# Reading substitutions in a minibinder against a restriction-modification specificity subunit

The target is specificity subunit S of a bacterial type I restriction-modification system, possibly a single domain of it.

Target sequence: MEWKVLGDEQFFEVANKDRKPVKSSLRVSGEMPYHGANNIQDHVEGYTHNGEFVLIAEDGSASLENYSIQYATGKFWANNHVHVVRGNDRVNTRFLHHYLTTVNFIPFLSGGGRAKLTKGKMIEITIPIPCPNNPEKLAGNSSRNCPHTRHLH

Starting binder sequence: QKLTKDQKFFQKLYDAMEEFDEKHPGATEEEQVEFVRKFGGKEAKDPKFAKLFVVAVRFFFGIP

Predicted starting complex, target first:
Amino acid sequence: MEWKVLGDEQFFEVANKDRKPVKSSLRVSGEMPYHGANNIQDHVEGYTHNGEFVLIAEDGSASLENYSIQYATGKFWANNHVHVVRGNDRVNTRFLHHYLTTVNFIPFLSGGGRAKLTKGKMIEITIPIPCPNNPEKLAGNSSRNCPHTRHLH
Amino acid sequence: QKLTKDQKFFQKLYDAMEEFDEKHPGATEEEQVEFVRKFGGKEAKDPKFAKLFVVAVRFFFGIP
Repeated sequence: MEWKVLGDEQFFEVANKDRKPVKSSLRVSGEMPYHGANNIQDHVEGYTHNGEFVLIAEDGSASLENYSIQYATGKFWANNHVHVVRGNDRVNTRFLHHYLTTVNFIPFLSGGGRAKLTKGKMIEITIPIPCPNNPEKLAGNSSRNCPHTRHLH
Repeated sequence: QKLTKDQKFFQKLYDAMEEFDEKHPGATEEEQVEFVRKFGGKEAKDPKFAKLFVVAVRFFFGIP
């Protein structure tokens, strides 16, 4: 099993750059989910992201012990209260979501528990890349990333 | 890279579950969850964690 940081572009994508804060007075009602820190808060016209992503609360998580992690697919709107991440071709994004729900986020929070996960701390979170000792268990995309299965030239 | 306490626990649990699956081919999701709960540690005793861990591992390997 290898451990890779969320900031490693060989395994993950951080799509924070596409986030767009919108004042509530400027929001136009529509069909696309608008994600707050903890949940879908509204539906709006337009979207910031399209695809399979995990949304990690940057600030305003309702619980520090049960940290807010959302799973989003299709077209949705993300503001600047969530980090937007996914696995690339080498990492299953649903696995990433499930794993992150098991993480104790308290050590990564800024200000001695002020409940802010900065991007700099978020990208330091390490994700396991499972590498079973039995090759028969290597299904899907994980086998290509396992050190025991790397081909020697 | 030095692993944290939580990462060492996750590694040990994953390695133990891999050994369990080798000895029990065709183990059901419920049997794997029970194994995780019996493995110990405060995190593994939580039924929510045990279920999430097993689901995450099964998704990674493409097990329905």

All structures here are computed, and every outcome is a prediction about the modelled interface rather than a measurement.

## Q11W/D21E

The starting binder has no reliable placement on the target, so its helix 1 residues Q11 and D21 have no known partners. Does a bulky aromatic ring plus a longer acid help?

The mutant ranks lower, and the start remains the running best. It too lacks a dependable pose, leaving no contacts to explain the drop.

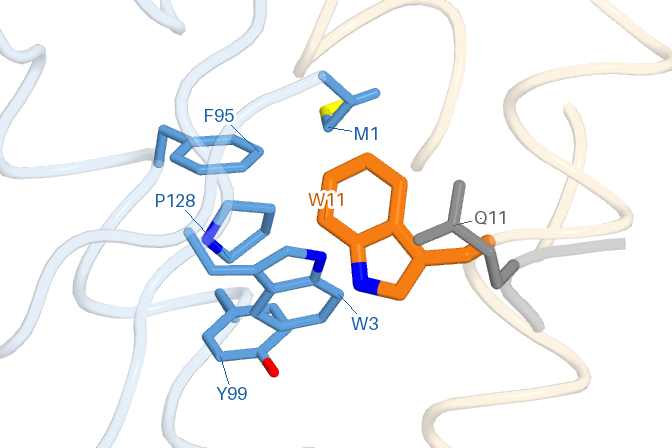
Q11W near target M1, W3, F95, Y99 and P128, with the old binder laid onto the new pose (old side chain gray, new one orange, target residues blue). Throughout, dashed lines are the polar contacts of just the one model drawn; only those that persist from model to model count as bonds in the text.

## K42S/L52K

Binder K42 lies in helix 2 and L52 in helix 3, neither with assignable contacts. What happens when one site loses a lysine and the other gains one?

This mutant outperforms the start in silico and becomes the running best. K52 hydrogen-bonds to target N66 and the backbone of target T101, and rests against T101, while S42 finds no lasting partner. Lysine's long reach and polar tip plausibly suit this patch, though neither substitution is tested alone.

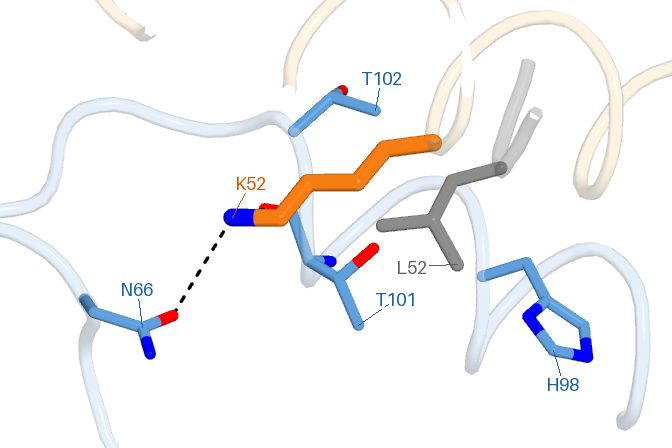
L52K beside target N66, H98, T101 and T102.

## D21M

Binder D21, in helix 1, makes no consistent contact with the target. Can replacing its charge with a hydrophobic methionine matter?

The substitution is predicted to stabilize the complex and is kept. M21 also stays off the target, but binder Q11 gains packing and a hydrogen bond with target W3, while binder E22 loses its salt bridge to target K137. The benefit seems indirect.

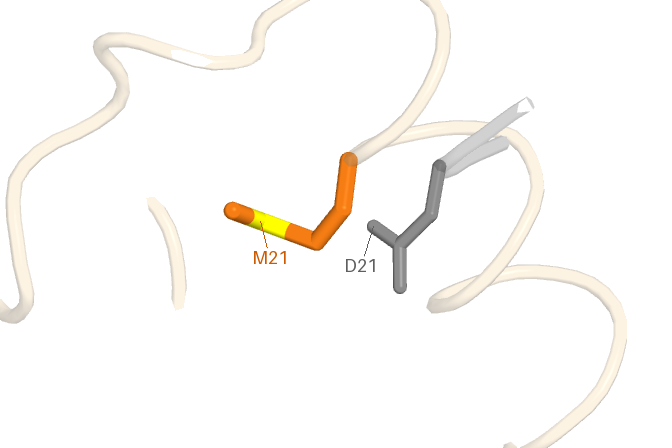
D21M, with no target residue near enough to draw.

## V36I/K45D/F59A

Binder V36 in helix 2 and K45 in a loop have no steady partners, whereas F59 in helix 3 leans on target R94 and H98. How does the design fare with all three replaced?

It scores far above the running best, and all three substitutions carry forward. A59 still meets R94 and H98, while I36 and D45 stay unengaged. In a shifted pose, binder A56 reaches target F95, and binder E18 touches target P132 and hydrogen-bonds to the target N133 backbone. The smaller alanine may let helix 3 settle closer, but the credit cannot be divided.

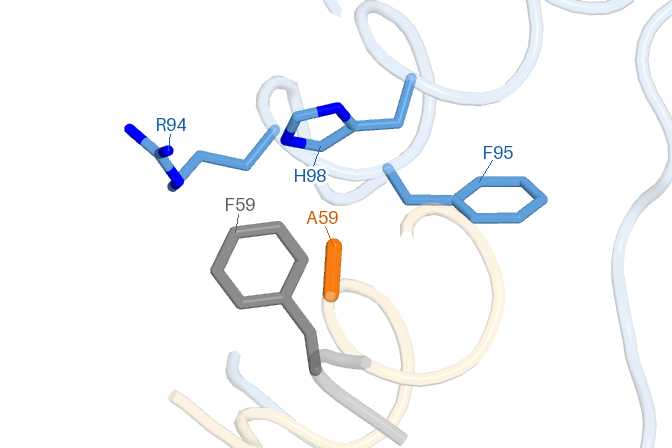
F59A beside target R94, F95 and H98.

## F10N/Y14H

In binder helix 1, F10 nestles among target M1, W3, Y99 and P128, and Y14 lies against target M1 and P130. Can smaller, more polar side chains take their places?

The mutant ranks far lower and is dropped. No credible pose remains. This largely nonpolar surface probably needs hydrophobic cover, although either substitution could account for the loss.

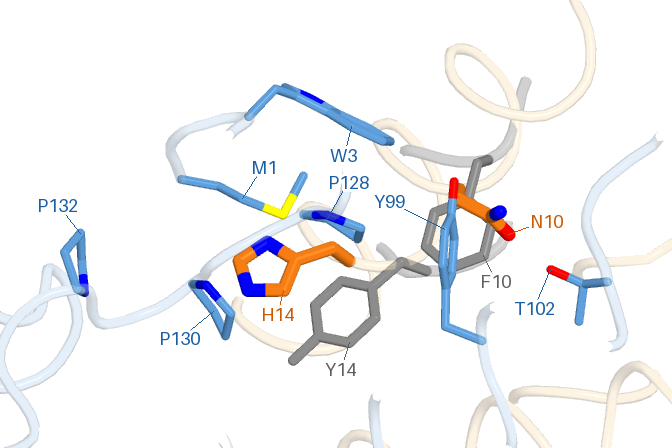
F10N/Y14H among target residues including M1, W3, Y99, P128 and P130.

## Q11V

Binder Q11, in helix 1, touches target M1 and W3 and hydrogen-bonds to W3. How does a compact, nonpolar valine compare?

It underperforms in silico, so glutamine stays. V11 still contacts W3 but gives up both M1 and the hydrogen bond, presumably because it is shorter and has no polar tip.

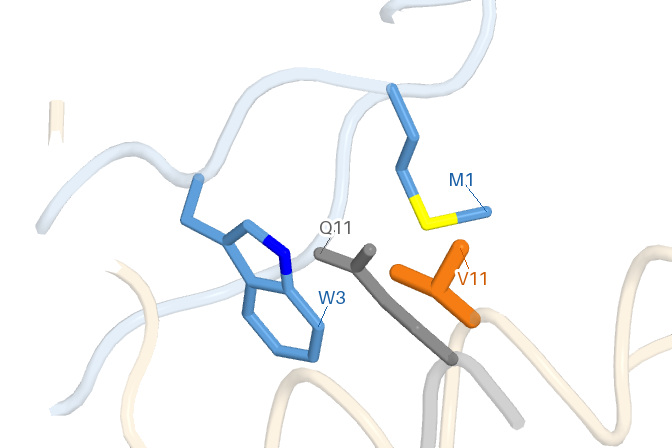
Q11V beside target M1 and W3.

## E29K

Binder E29, in helix 2, has no regular target partner in the running best. What does reversing its charge do?

The reversal is predicted to destabilize the complex and is not kept. K29 finds no partner either, yet the pose moves. Binder K52 and F53 gain contact with target T102, while binder Q11 loses its packing with target W3 and binder E18 leaves target P132 and N133. That exchange may be unfavorable, but the contacts do not show what triggers it.

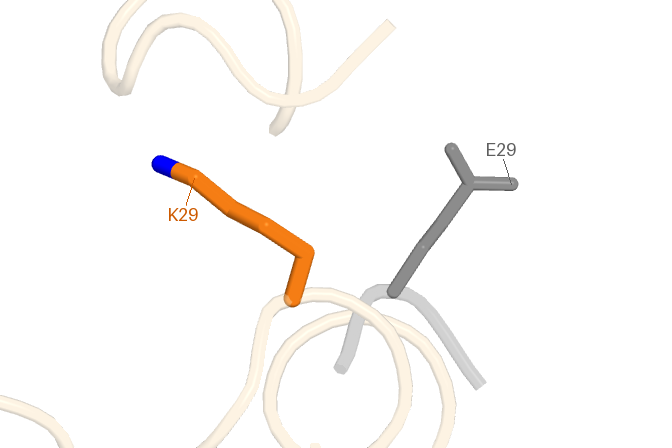
E29K, with the old binder laid onto the new pose and no target residue near enough to draw.

## V55T/F60Y

In binder helix 3, V55 touches target H98. F60 sits against target F95, P130, P132, L138 and S142, and its backbone hydrogen-bonds to that of target A139. Is a hydroxyl welcome at each site?

The pair scores below the running best and is set aside. T55 holds on to H98, but Y60 retains only F95 and P130. Placing polar groups in these contacts may carry a cost, though the two effects are not separated.

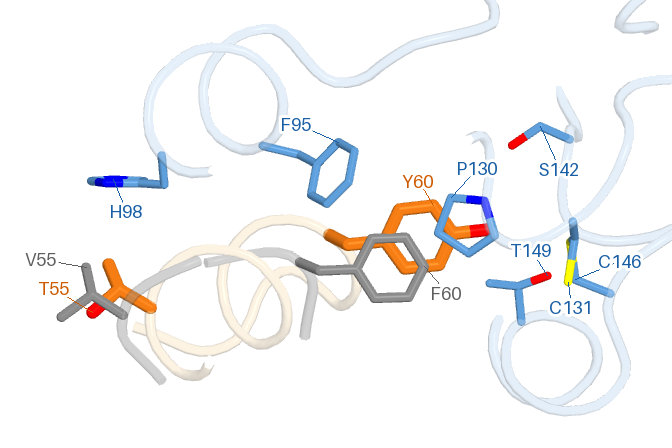
V55T/F60Y near target residues including F95, H98, P130 and S142.

## G41L/V55D

Binder G41, in helix 2, makes no lasting target contact, and V55 in helix 3 still rests on target H98. What follows from installing leucine and aspartate?

The mutant ranks higher and becomes the running best. L41 stays off the target, and D55 only grazes H98. As the pose shifts, binder F10 and A59 gain target F95, and binder F53 gains target T102. Binder Q11 lets go of target W3, and binder Y14 of target P130. The new packing may explain the gain, and leucine may steady the helix better than glycine, but neither substitution is isolated.

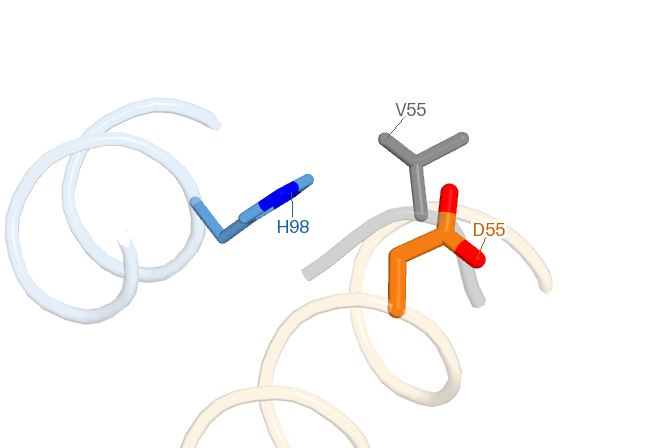
V55D beside target H98.

## Q11V revisited

Binder Q11 in helix 1 now touches only target M1. With no hydrogen bond left to lose, does valine fare differently?

This time it scores far below the running best and is again rejected. V11 contacts target W3 instead of M1, and the binder shifts. Binder Y14, F49 and K52 gain packing with target P130, T102 and T101, respectively, while binder F10, F53 and A59 lose target F95, T102 and H98. Both valine mutants lose position 11's contact with M1, suggesting that glutamine's reach matters.

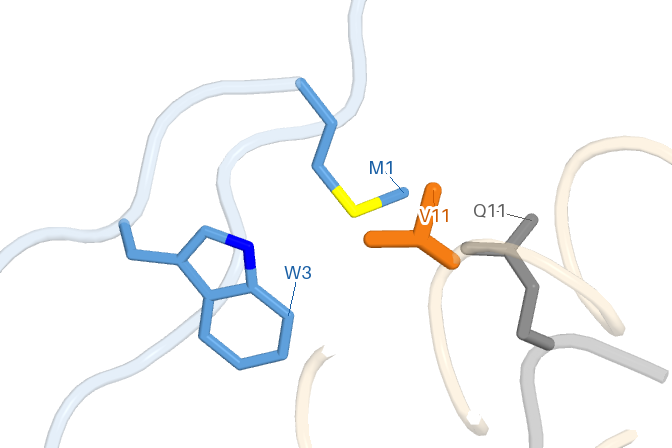
Q11V with target M1 and W3.

## D6N

Binder D6, early in helix 1, only brushes target T102 and N104. Does a neutral amide of similar size change anything?

Yes, the mutant outperforms the running best in silico and replaces it. N6 hydrogen-bonds to the backbone of target T102. The likely reason is that asparagine can donate a hydrogen bond to a backbone carbonyl, which charged aspartate cannot.

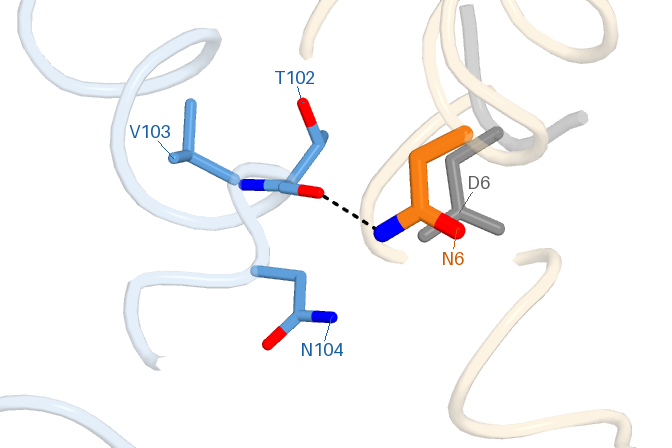
D6N beside target T102, V103 and N104.

## K52H/F60I

In binder helix 3, K52 hydrogen-bonds to target N66, and F60 now contacts target M1, F95, P128, I129, P130 and P147. How do histidine and isoleucine serve here?

Together they are predicted to destabilize the complex, and neither is kept. H52 trades N66 for packing and a hydrogen bond with target T101, and I60 keeps just F95 and P130. The pose shifts, bringing binder A56 onto target Y99 and taking binder F10 off target W3. Losing the N66 link may contribute, but the paired change leaves that uncertain.

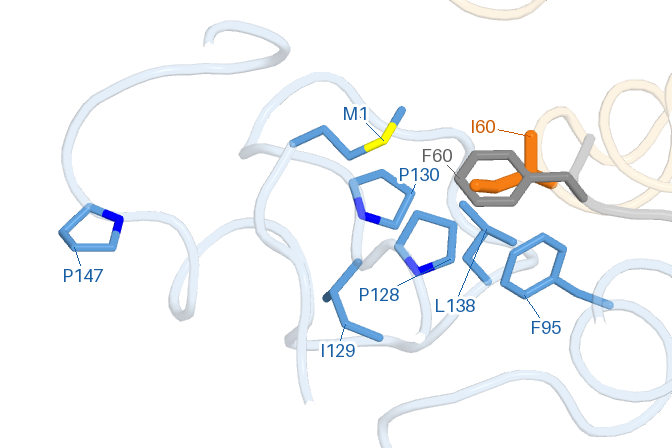
F60I among target residues including M1, F95, P128, I129, P130 and P147.

## F10Y/F60V/F61Y

Binder F10 in helix 1 lies against target M1, W3, F95, Y99 and P128. In binder helix 3, F60 covers the patch around target F95 and P130, and F61 skims target P147. What comes of two added hydroxyls and a smaller residue 60?

The mutant underperforms in silico, leaving the running best unchanged. It adopts a different pose, where Y10 leaves M1 and W3 and hydrogen-bonds to target H98. V60 meets target N92, F95 and P130, and Y61 meets target P132. The Y10 hydroxyl may favor this rearrangement, though any of the three could be responsible.

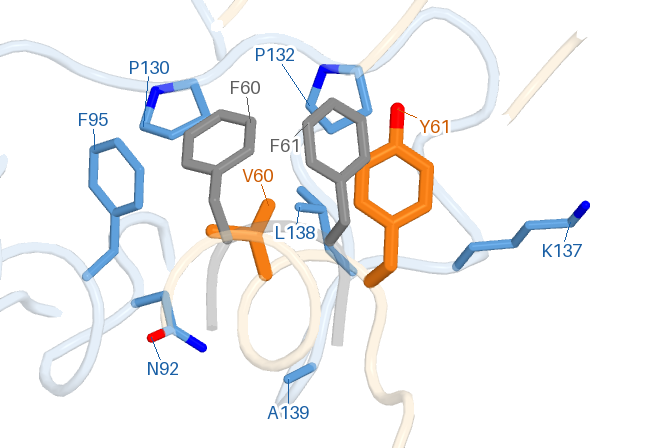
F60V/F61Y near target residues including N92, F95, P130 and P132, with the old binder laid onto the new pose.

## Q1L/E18F/D55A

Binder Q1, in the opening loop, touches target W3. Binder E18 in helix 1 currently has no steady partner, and D55 in helix 3 scarcely reaches target H98. Does making all three hydrophobic pay off?

The mutant ranks far lower and is discarded. It cannot be placed confidently on the target, so contacts offer no explanation and no single substitution can be blamed.

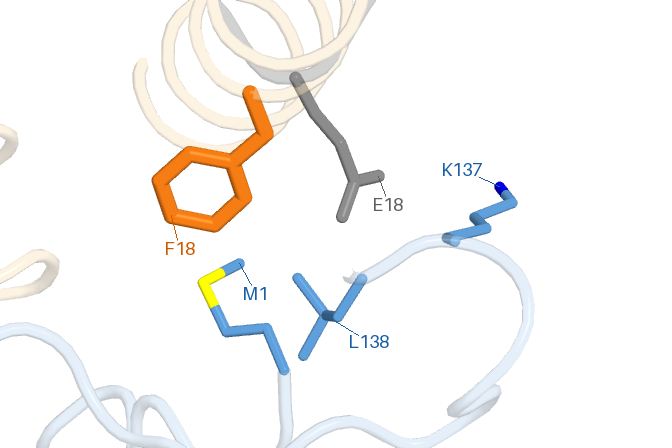
E18F near target M1, K137 and L138, with the mutant laid onto the earlier design's pose.

## L3M

Binder L3, also in the opening loop, rests against target W3. What does a more flexible methionine do?

The mutant scores about level with the running best, and leucine stays. M3 still contacts W3 despite a shift in pose, so either nonpolar chain appears adequate.

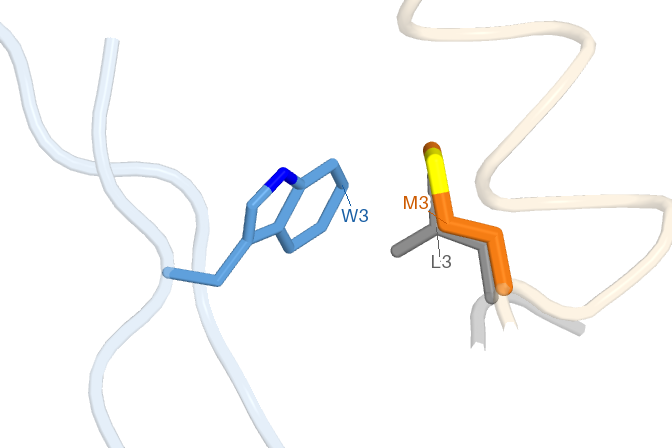
L3M beside target W3.

## F60L/P64D

Binder F60 in helix 3 spans target M1, F95, P128, I129, P130 and P147, while the binder's terminal loop residue P64 has no stable contact. How do leucine and aspartate compare?

The ranking is essentially unchanged, and the pair is not adopted. L60 keeps F95 and P130, and D64 forms a salt bridge with target R94. With the pose shifted, binder Y14, D55 and A56 gain target P130, H98 and Y99, respectively, but binder F10 loses target M1 and W3. Gains and losses may cancel.

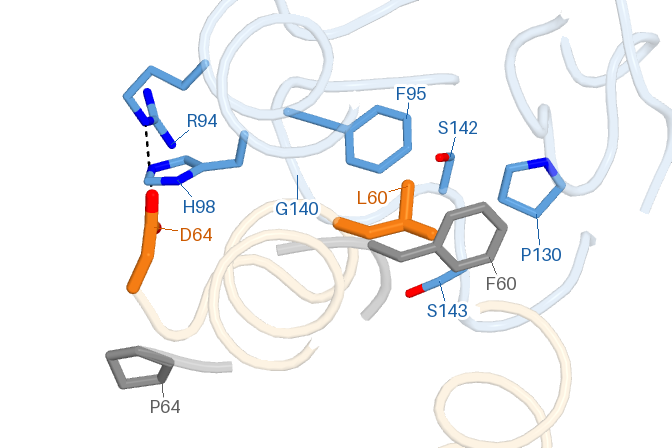
F60L/P64D near target residues including R94, F95, H98 and P130.

## F60A

Binder F60 still covers that broad nonpolar patch from helix 3. What happens when its ring is removed altogether?

The mutant performs about the same in silico, and phenylalanine is retained. A60 touches only target F95 and P130, while binder Y14 gains P130, perhaps compensating. The ring therefore seems dispensable, and lost bulk alone is unlikely to explain the earlier setbacks involving position 60.

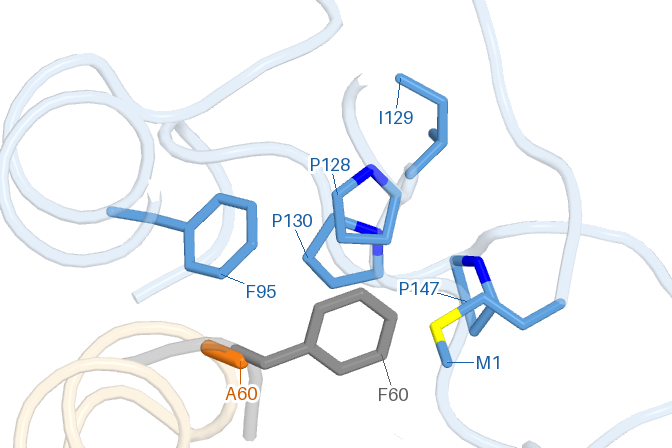
F60A among target M1, F95, P128, I129, P130 and P147.

## The resulting design and what the target favors

The overall best carries D6N/D21M/V36I/G41L/K42S/K45D/L52K/V55D/F59A. It ranks far higher than the start and has a confidently predicted interface.

Final binder sequence: QKLTKNQKFFQKLYDAMEEFMEKHPGATEEEQVEFIRKFGLSEADDPKFAKKFVDAVRAFFGIP

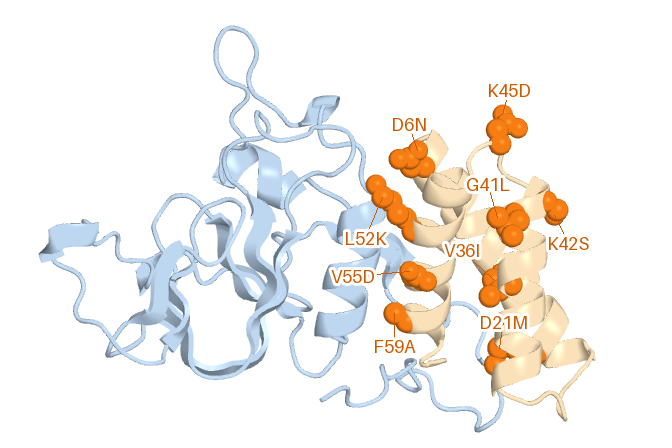
The whole final complex, with the target pale blue, the binder pale orange and side chains that differ from the start as orange spheres.

On binder helix 1, the predictions favor aromatic cover for the target's nonpolar surface: F10 against target M1, W3, F95, Y99 and P128, and Y14 against M1. They prefer a long glutamine to valine at binder position 11, and an amide at position 6 to meet the target T102 backbone. Binder Q1, L3 and Q7 gather around target W3, with Q7 also hydrogen-bonding to target T126.

On binder helix 3, the favored design places small alanines at 56 and 59 against target H98, F53 against target T102, and K52 within hydrogen-bonding reach of target N66, although A59 and K52 arrive only alongside other substitutions. Binder position 60 contacts target F95 and P130 and accepts a nonpolar residue as small as alanine. On helix 2, an acid is preferred at position 29, which ends up in a salt bridge with target R150.

The predictions argue against valine at binder position 11, lysine at 29, smaller polar residues at 10 and 14 together, and hydrophobic residues at 1, 18 and 55 together.